The starting design was a helical minibinder of 63 residues, set against a polymerase/histidinol phosphatase N-terminal domain-containing protein. All structures here were modeled, so every effect on binding is a prediction and not a measurement.

Target sequence, possibly one domain of the protein: MIRADLHIHTCYSIDSLTPLDKIIERCLELAINCIAVADHNTIAGALRLREIAPFKVIIAEEILTPAGEIMGLFLTERISQGLSPQETISRIRSQGGLVAIPHPFGRSLPWNARPLTSVDILSQVDIVETFNSRTPFSGSIARAGRLAREHGKVASVGSDAHTPGEIGRAYVEMPEFDGPTDFLNSLAQGKIFGQRSSYLAHFASTWAKIRKRTLGDSTRTSP

Starting binder: MEEKYEKMYNDISDNPEKYSIPILLDLLGELAEEAKKVDDIYYVPIVMNHVMVMLLEKGYEFR

Folding the sequences together gives this model.
Amino acid sequence: MIRADLHIHTCYSIDSLTPLDKIIERCLELAINCIAVADHNTIAGALRLREIAPFKVIIAEEILTPAGEIMGLFLTERISQGLSPQETISRIRSQGGLVAIPHPFGRSLPWNARPLTSVDILSQVDIVETFNSRTPFSGSIARAGRLAREHGKVASVGSDAHTPGEIGRAYVEMPEFDGPTDFLNSLAQGKIFGQRSSYLAHFASTWAKIRKRTLGDSTRTSP
Amino acid sequence: MEEKYEKMYNDISDNPEKYSIPILLDLLGELAEEAKKVDDIYYVPIVMNHVMVMLLEKGYEFR
Repeated sequence: MIRADLHIHTCYSIDSLTPLDKIIERCLELAINCIAVADHNTIAGALRLREIAPFKVIIAEEILTPAGEIMGLFLTERISQGLSPQETISRIRSQGGLVAIPHPFGRSLPWNARPLTSVDILSQVDIVETFNSRTPFSGSIARAGRLAREHGKVASVGSDAHTPGEIGRAYVEMPEFDGPTDFLNSLAQGKIFGQRSSYLAHFASTWAKIRKRTLGDSTRTSP
Repeated sequence: MEEKYEKMYNDISDNPEKYSIPILLDLLGELAEEAKKVDDIYYVPIVMNHVMVMLLEKGYEFR
């Protein structure tokens, strides 16, 4: 049986300070044995975690496009931000990865005017993240659930953790899987668990962004 | 109460040109005063943080 948090950020994201060893420690404490590491626009943290973690690590990336964010799962190479949604999806597919829409109504970026929920985009998507612990409004969570059902998409969940305390606030219990296709089938059978993060978690990630802008934390390596 | 703050949150996201740095700073101050008056302290801080994120995206430098 897999217990998975499918949306975690590390200190490789501009808005998180969480060290990789703290992620491992928290996962072990909570009996989380699978994570998707989806840092903003990099896979370096995910690759490093996969090397040192005693559990499954899905290499993922939360990728910024002009129209919103797309998550790629089971990646082998980083995908640059700023590409169109269609090109981003194409690059995920070319690596054999799965395409997810994270928190489609969460509005995590203020200048992000429209969710990526058009029929053209959704036809190319495998997964919709229906529960995200950082989505503050219950109506937005309900809309995401309805979107997934109406378009026949597999539902996923994640804490969207940017701090150690948020890890595992959302997770799925699902059958064992091997590879992306089996993962998608297993996730479709999963049982979702979730709680919203406190408002303090949002301030912590804003502080992390401020700190990294002023201190120039450029130690992140390219994958 | 959720509806009021959700509308405010979304208006900021949908209309970035409407919310200049001076307007965002005024709004942040108004929300701080409102936080002193309300019993539910979840949504006011959520919107305050959202305003701070927008300030950062517009190039405002916090000290």

Below, residues numbered up to 63 are the binder's, and those above 100 are the target's. Binder helix 3 ran along a target helix, with Y42, P45, I46, N49, M52 and L56 covering Y199, H202, F203, T206 and I210, and E57 forming salt bridges with K209 and R213. Helix 1 met the target around R107, F137 and S138. Each variant was compared with the parent, the best design up to that point.

Variant 1 was I41P+Y43F. I41 had rested on target Y199, while Y43 had touched F137 and hydrogen-bonded to R196. Computed binding went up, and this became the parent. F43 kept the F137 contact without the hydrogen bond, and P41 only grazed Y199. The hydroxyl thus seemed dispensable, and proline may have steadied the loop before helix 3, but neither replacement was tested alone.

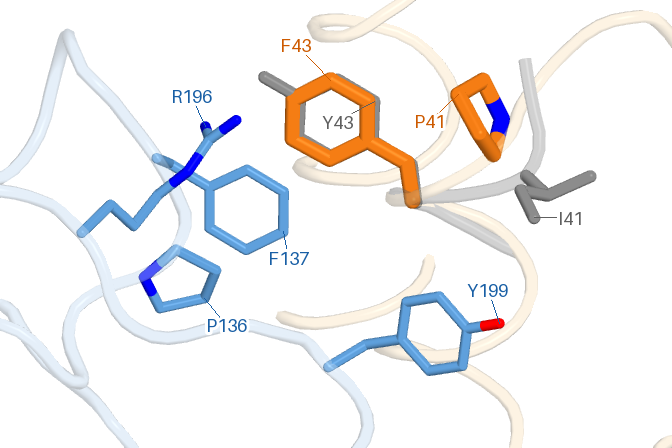
I41P+Y43F beside target P136, F137, R196 and Y199, with old side chains gray, new ones orange and target residues blue. Dashes in these pictures mark polar contacts in a single prediction; the text follows the consensus of the predictions, so the two can differ.

Variant 2, E57I, replaced the glutamate that lay against target P110 and paired with K209 and R213. It was inferior by the score and was dropped. I57 merely brushed R213, so losing the negative charge opposite two basic residues was the likely cost.

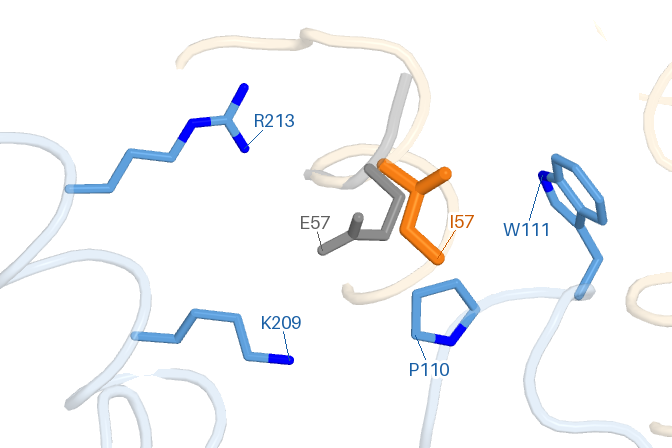
E57I near target P110, W111, K209 and R213.

Variant 3, P16Q, changed a loop residue with no consistent target contact. The replacement was predicted to be tolerated, without gain, and the parent stayed. Q16 hydrogen-bonded to the P110 backbone, and binder H50, V53 and M54 reached L109. These added contacts did not explain the level result.

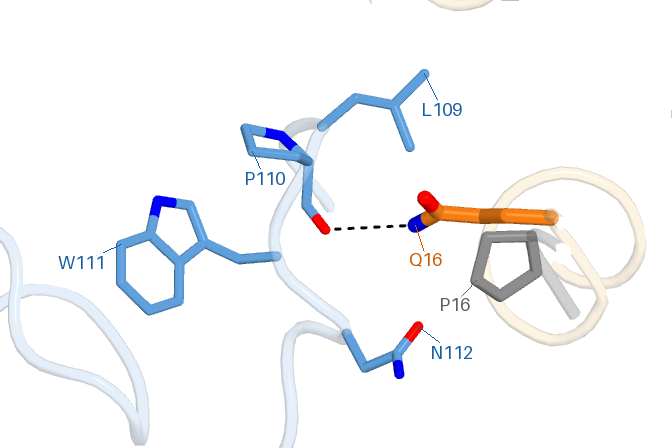
P16Q beside the target loop from L109 to N112.

Variant 4 combined Y9Q+Y42V+F43D+E57F. Y9 had touched target R107 and F137, Y42 had sat among P136, R196 and Y199, F43 had met F137, and E57 had held its salt bridges. Computed binding fell sharply, and the variant was discarded. It could not be placed reliably on the target. Removing three aromatic rings and the acid at 57 probably stripped away too much of the interface.

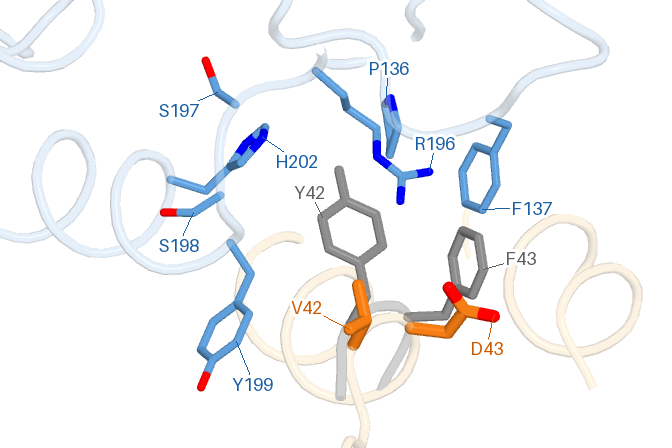
Y42V+F43D laid onto the parent's pose, near target P136, F137, R196 and Y199.

Variant 5 was Y9H+N10D+P45F+E57D. In the parent, Y9 lay on target R107 and F137, N10 skimmed R107, P45 touched Y199, and E57 paired with K209 and R213. The set was predicted to diminish binding and was not kept. H9 retained its neighbors, D10 formed a salt bridge with R107, and F45 added F203, but D57 lay against W111 with neither salt bridge. That loss may have outweighed the gains, though any of the replacements could have contributed.

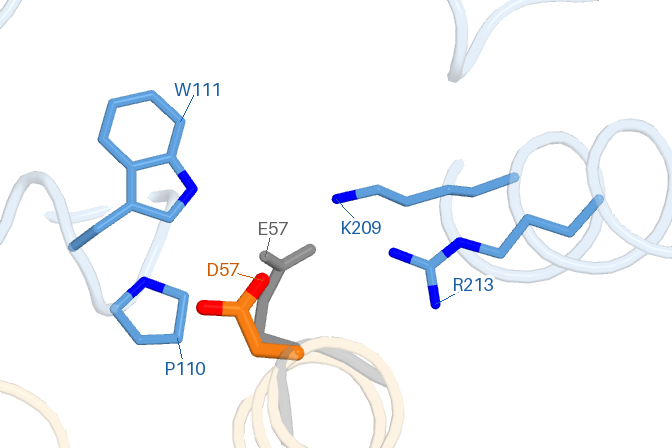
E57D with target P110, W111, K209 and R213.

Variant 6 carried E6D+Y9Q+N49Q+L56F. E6 and Y9 had both touched target F137, N49 had sat against H202 and F203 while hydrogen-bonding to T206, and L56 had covered I210. The combination was predicted to be severely damaging, leaving the parent in place. No dependable pose emerged to show why. It shared Y9Q with variant 4, which cast suspicion on losing that ring without proving it responsible.

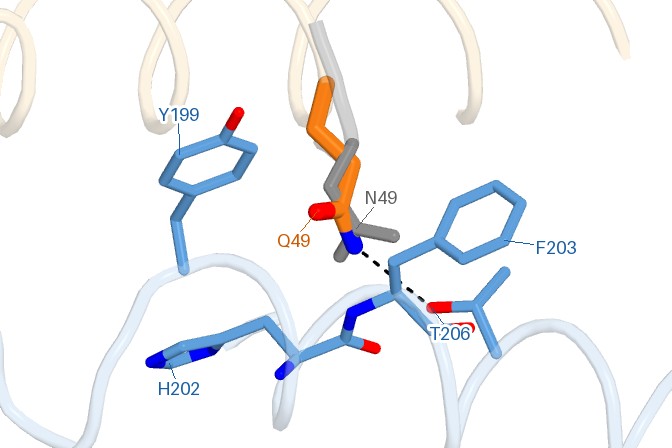
N49Q among target Y199, H202, F203 and T206.

Variant 7, P45M, replaced a helix 3 proline that touched target Y199. It was superior by the score and became the parent. M45 reached both Y199 and F203. Its longer, flexible, nonpolar side chain probably covered these aromatic rings more fully, and removing proline may also have suited the helix.

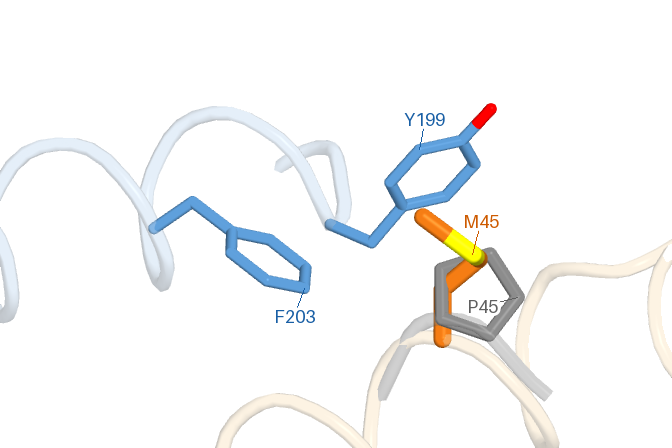
P45M next to target Y199 and F203.

Variant 8 was M1Q+Y9W+L28K+E57D. M1 and L28 had no regular target partner, Y9 now touched only F137, and E57 met P110, K209 and R213. The set was predicted to boost binding and was carried forward whole. W9 spread across G106, R107, S108 and F137, while D57 kept both salt bridges and hydrogen-bonded to W111. Q1 and K28 stayed off the interface. Binder M48 gained F203, H50 and V53 gained W111, and M54 left P110. The larger ring spanning two target loops was a plausible contributor, but it was not isolated.

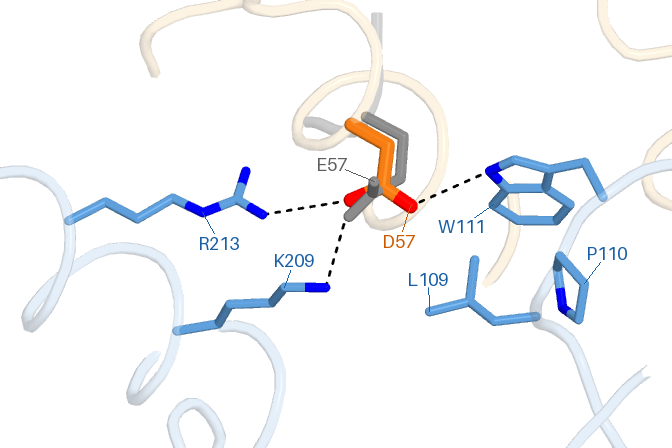
E57D among target L109, P110, W111, K209 and R213.

Variant 9 paired E2Q+N49Y. E2 had touched target F137 and hydrogen-bonded to the backbone and side chain of S138, while N49 had met H202, F203 and T206. It was far inferior by the score and was set aside. Q2 lost its hydrogen bonds, and although Y49 still bonded to T206, the bonds from binder S13 to N112 and Y42 to R196 disappeared. A weaker anchor at S138, a bulky ring shifting the binder, or both could have been responsible.

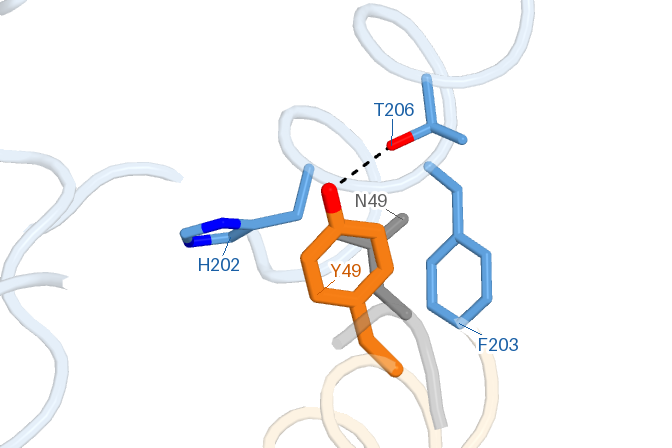
N49Y facing target H202, F203 and T206.

Variant 10, N49D, changed only that same asparagine, the hydrogen-bond partner of target T206. Computed binding was essentially unchanged, and the parent kept N49. D49 preserved the bond and the contacts with H202 and F203, suggesting that size and hydrogen bonding mattered more here than charge.

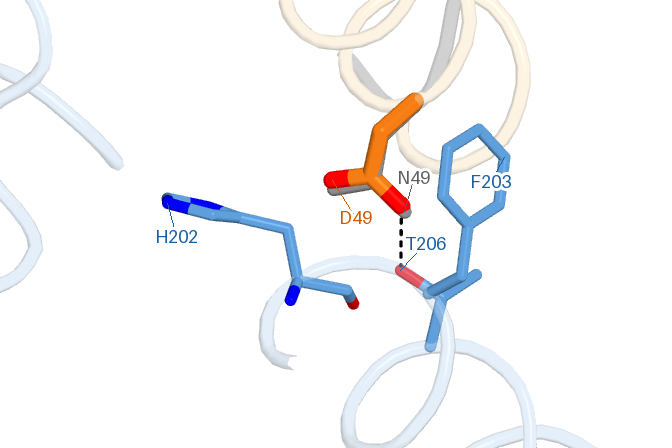
N49D facing target H202, F203 and T206.

Variant 11 was Y42G+N49D+M54K+L56I. Y42 had contacted target P136, R196 and Y199, N49 had bonded to T206, M54 had touched W111, and L56 had lain on K209 and I210. Computed binding went down steeply, and none was retained. G42 scarcely reached Y199, K54 traded W111 for a bond to the L109 backbone, and I56 stayed on I210. The S13 bond to N112 was also lost. With N49D tolerated alone, removal of the Y42 ring seemed the likeliest cause, though not the only possible one.

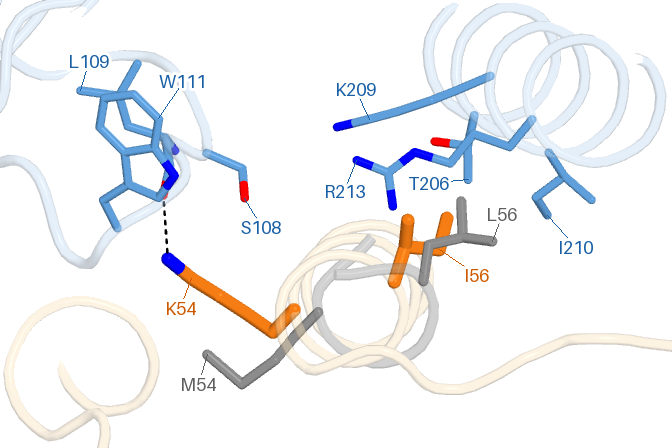
M54K+L56I near target L109, W111, K209, I210 and R213.

Variant 12 introduced S20D+P22K+K28L+M54K. Of the old residues, only M54 had a consistent target partner, W111. The set was predicted to be damaging and was dropped. None of the new side chains held a target contact, binder S13 and P16 lost N112, and M48 lost F203. Lysine probably suited the W111 surface less than methionine, although the other replacements might have acted through the binder's fold.

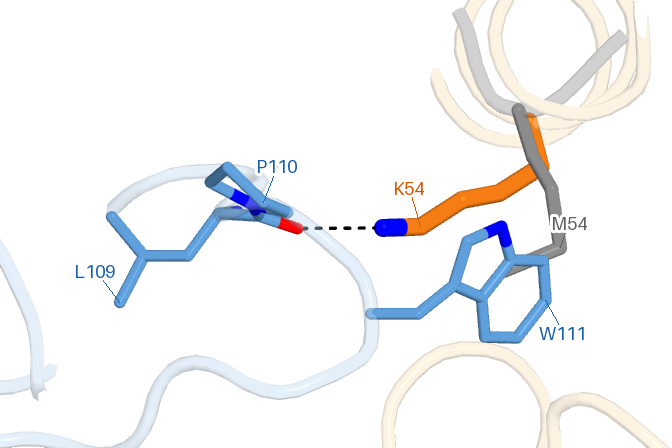
M54K beside target L109, P110 and W111.

Variant 13 was E2D+L56M. E2 had bonded to target S138, and L56 had covered K209 and I210 while its backbone bonded to R213. Computed binding went down, so the parent stood. D2 lost S138, M56 touched all three neighbors without the backbone bond, and D57 lost its salt bridge to K209. Since both Q2 and D2 had let go of S138, that contact appeared to need the length as well as the charge of glutamate.

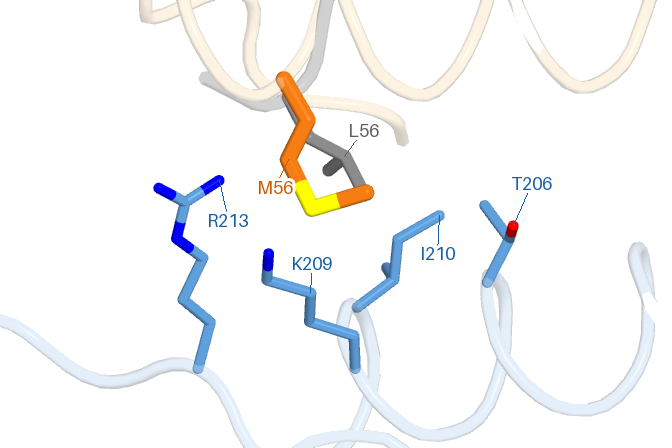
L56M with target T206, K209, I210 and R213.

Variant 14 combined Y5L+S13A+M52I+L56P. Y5 had grazed target F137, S13 had shared a backbone hydrogen bond with N112, M52 had touched F203, and L56 had met K209, I210 and R213. It was predicted to diminish binding greatly and was discarded. Its placement was too uncertain to assign contacts. Proline lacks the amide hydrogen used in helical bonding, so distortion of helix 3 was one plausible cause.

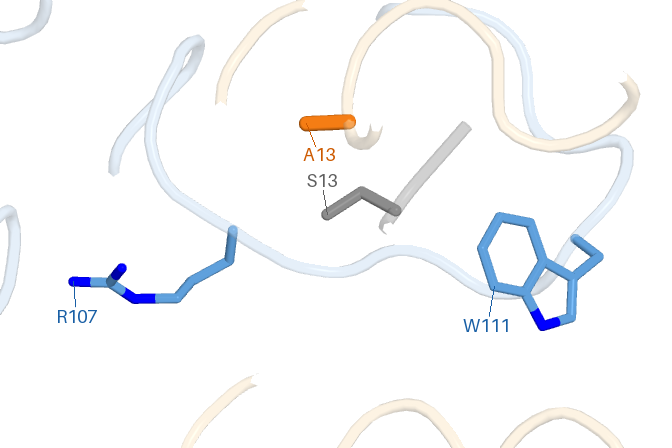
S13A near target R107 and W111.

Variant 15, F62Y, altered a loop residue resting on target I210. It was about level by the score, and F62 was kept. Y62 made the same contact, so the ring apparently sufficed and the hydroxyl added little.

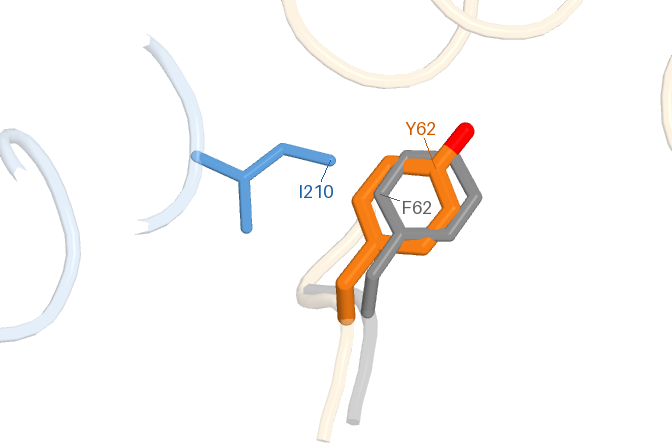
F62Y beside target I210.

Variant 16 was Y42W+H50Y. Y42 had nestled against target P136 and Y199 while hydrogen-bonding to R196, and H50 had touched W111. The pair was far inferior by the score and was not adopted. W42 kept P136 and Y199 but lost R196, and Y50 added R107. Helix 1 gained some contacts, but the bonds from S13 to N112 and D57 to W111 vanished. The larger rings may have pushed the binder out of register.

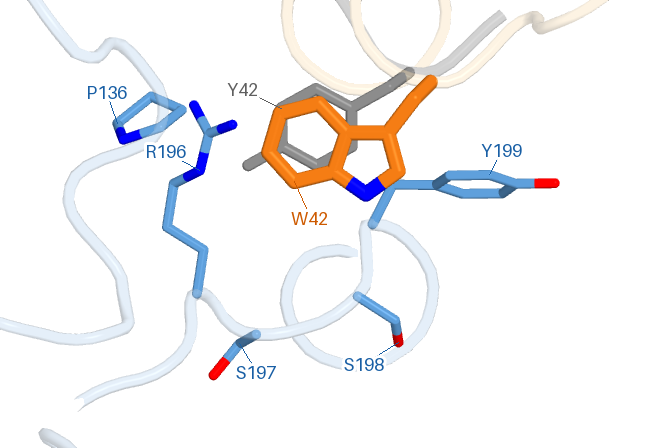
Y42W among target P136, R196, S197, S198 and Y199.

Variant 17, E2Q+Y42I, replaced the glutamate bonded to target S138 and the tyrosine lying among P136, R196 and Y199. Computed binding dropped sharply, and the parent remained. No trustworthy pose was obtained. The result fitted the idea that both residues were anchors, although neither was ever replaced alone.

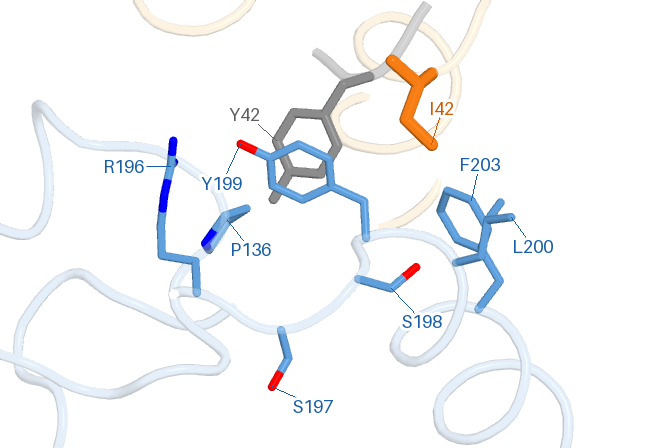
Y42I near target P136, R196, Y199 and F203.

The best design was variant 8, which carried M1Q+Y9W+L28K+I41P+Y43F+P45M+E57D relative to the start. It was far superior to the starting design by the score, and its interface was modeled with confidence.

Final binder: QEEKYEKMWNDISDNPEKYSIPILLDLKGELAEEAKKVDDPYFVMIVMNHVMVMLLDKGYEFR

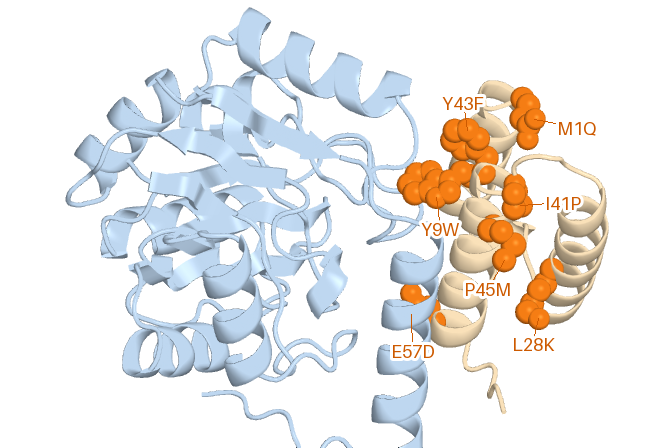
The final complex, with the target pale blue, the binder pale orange and side chains that differ from the start as orange spheres.

Overall, the predictions favored a largely nonpolar helix 3 face along target Y199, F203 and I210, built from M45, I46, M48, M52 and L56, with methionine at 45 the only gain shown in isolation. They also favored a small hydrogen-bonding residue, N or D, at 49 opposite T206, and an acid at 57 able to reach K209 and R213. Evidence from combined replacements pointed to glutamate at 2 for S138, tryptophan at 9 across the R107 and F137 loops, tyrosine at 42 among P136, R196 and Y199, phenylalanine at 43 on F137, and methionine at 54 on W111. Positions 16 and 62 accepted the replacements tried. The predictions disfavored a nonpolar residue at 57 and, less certainly, smaller or larger side chains at 42, glutamine or aspartate at 2, glutamine at 9, a bulky ring at 49, lysine at 54 and proline at 56.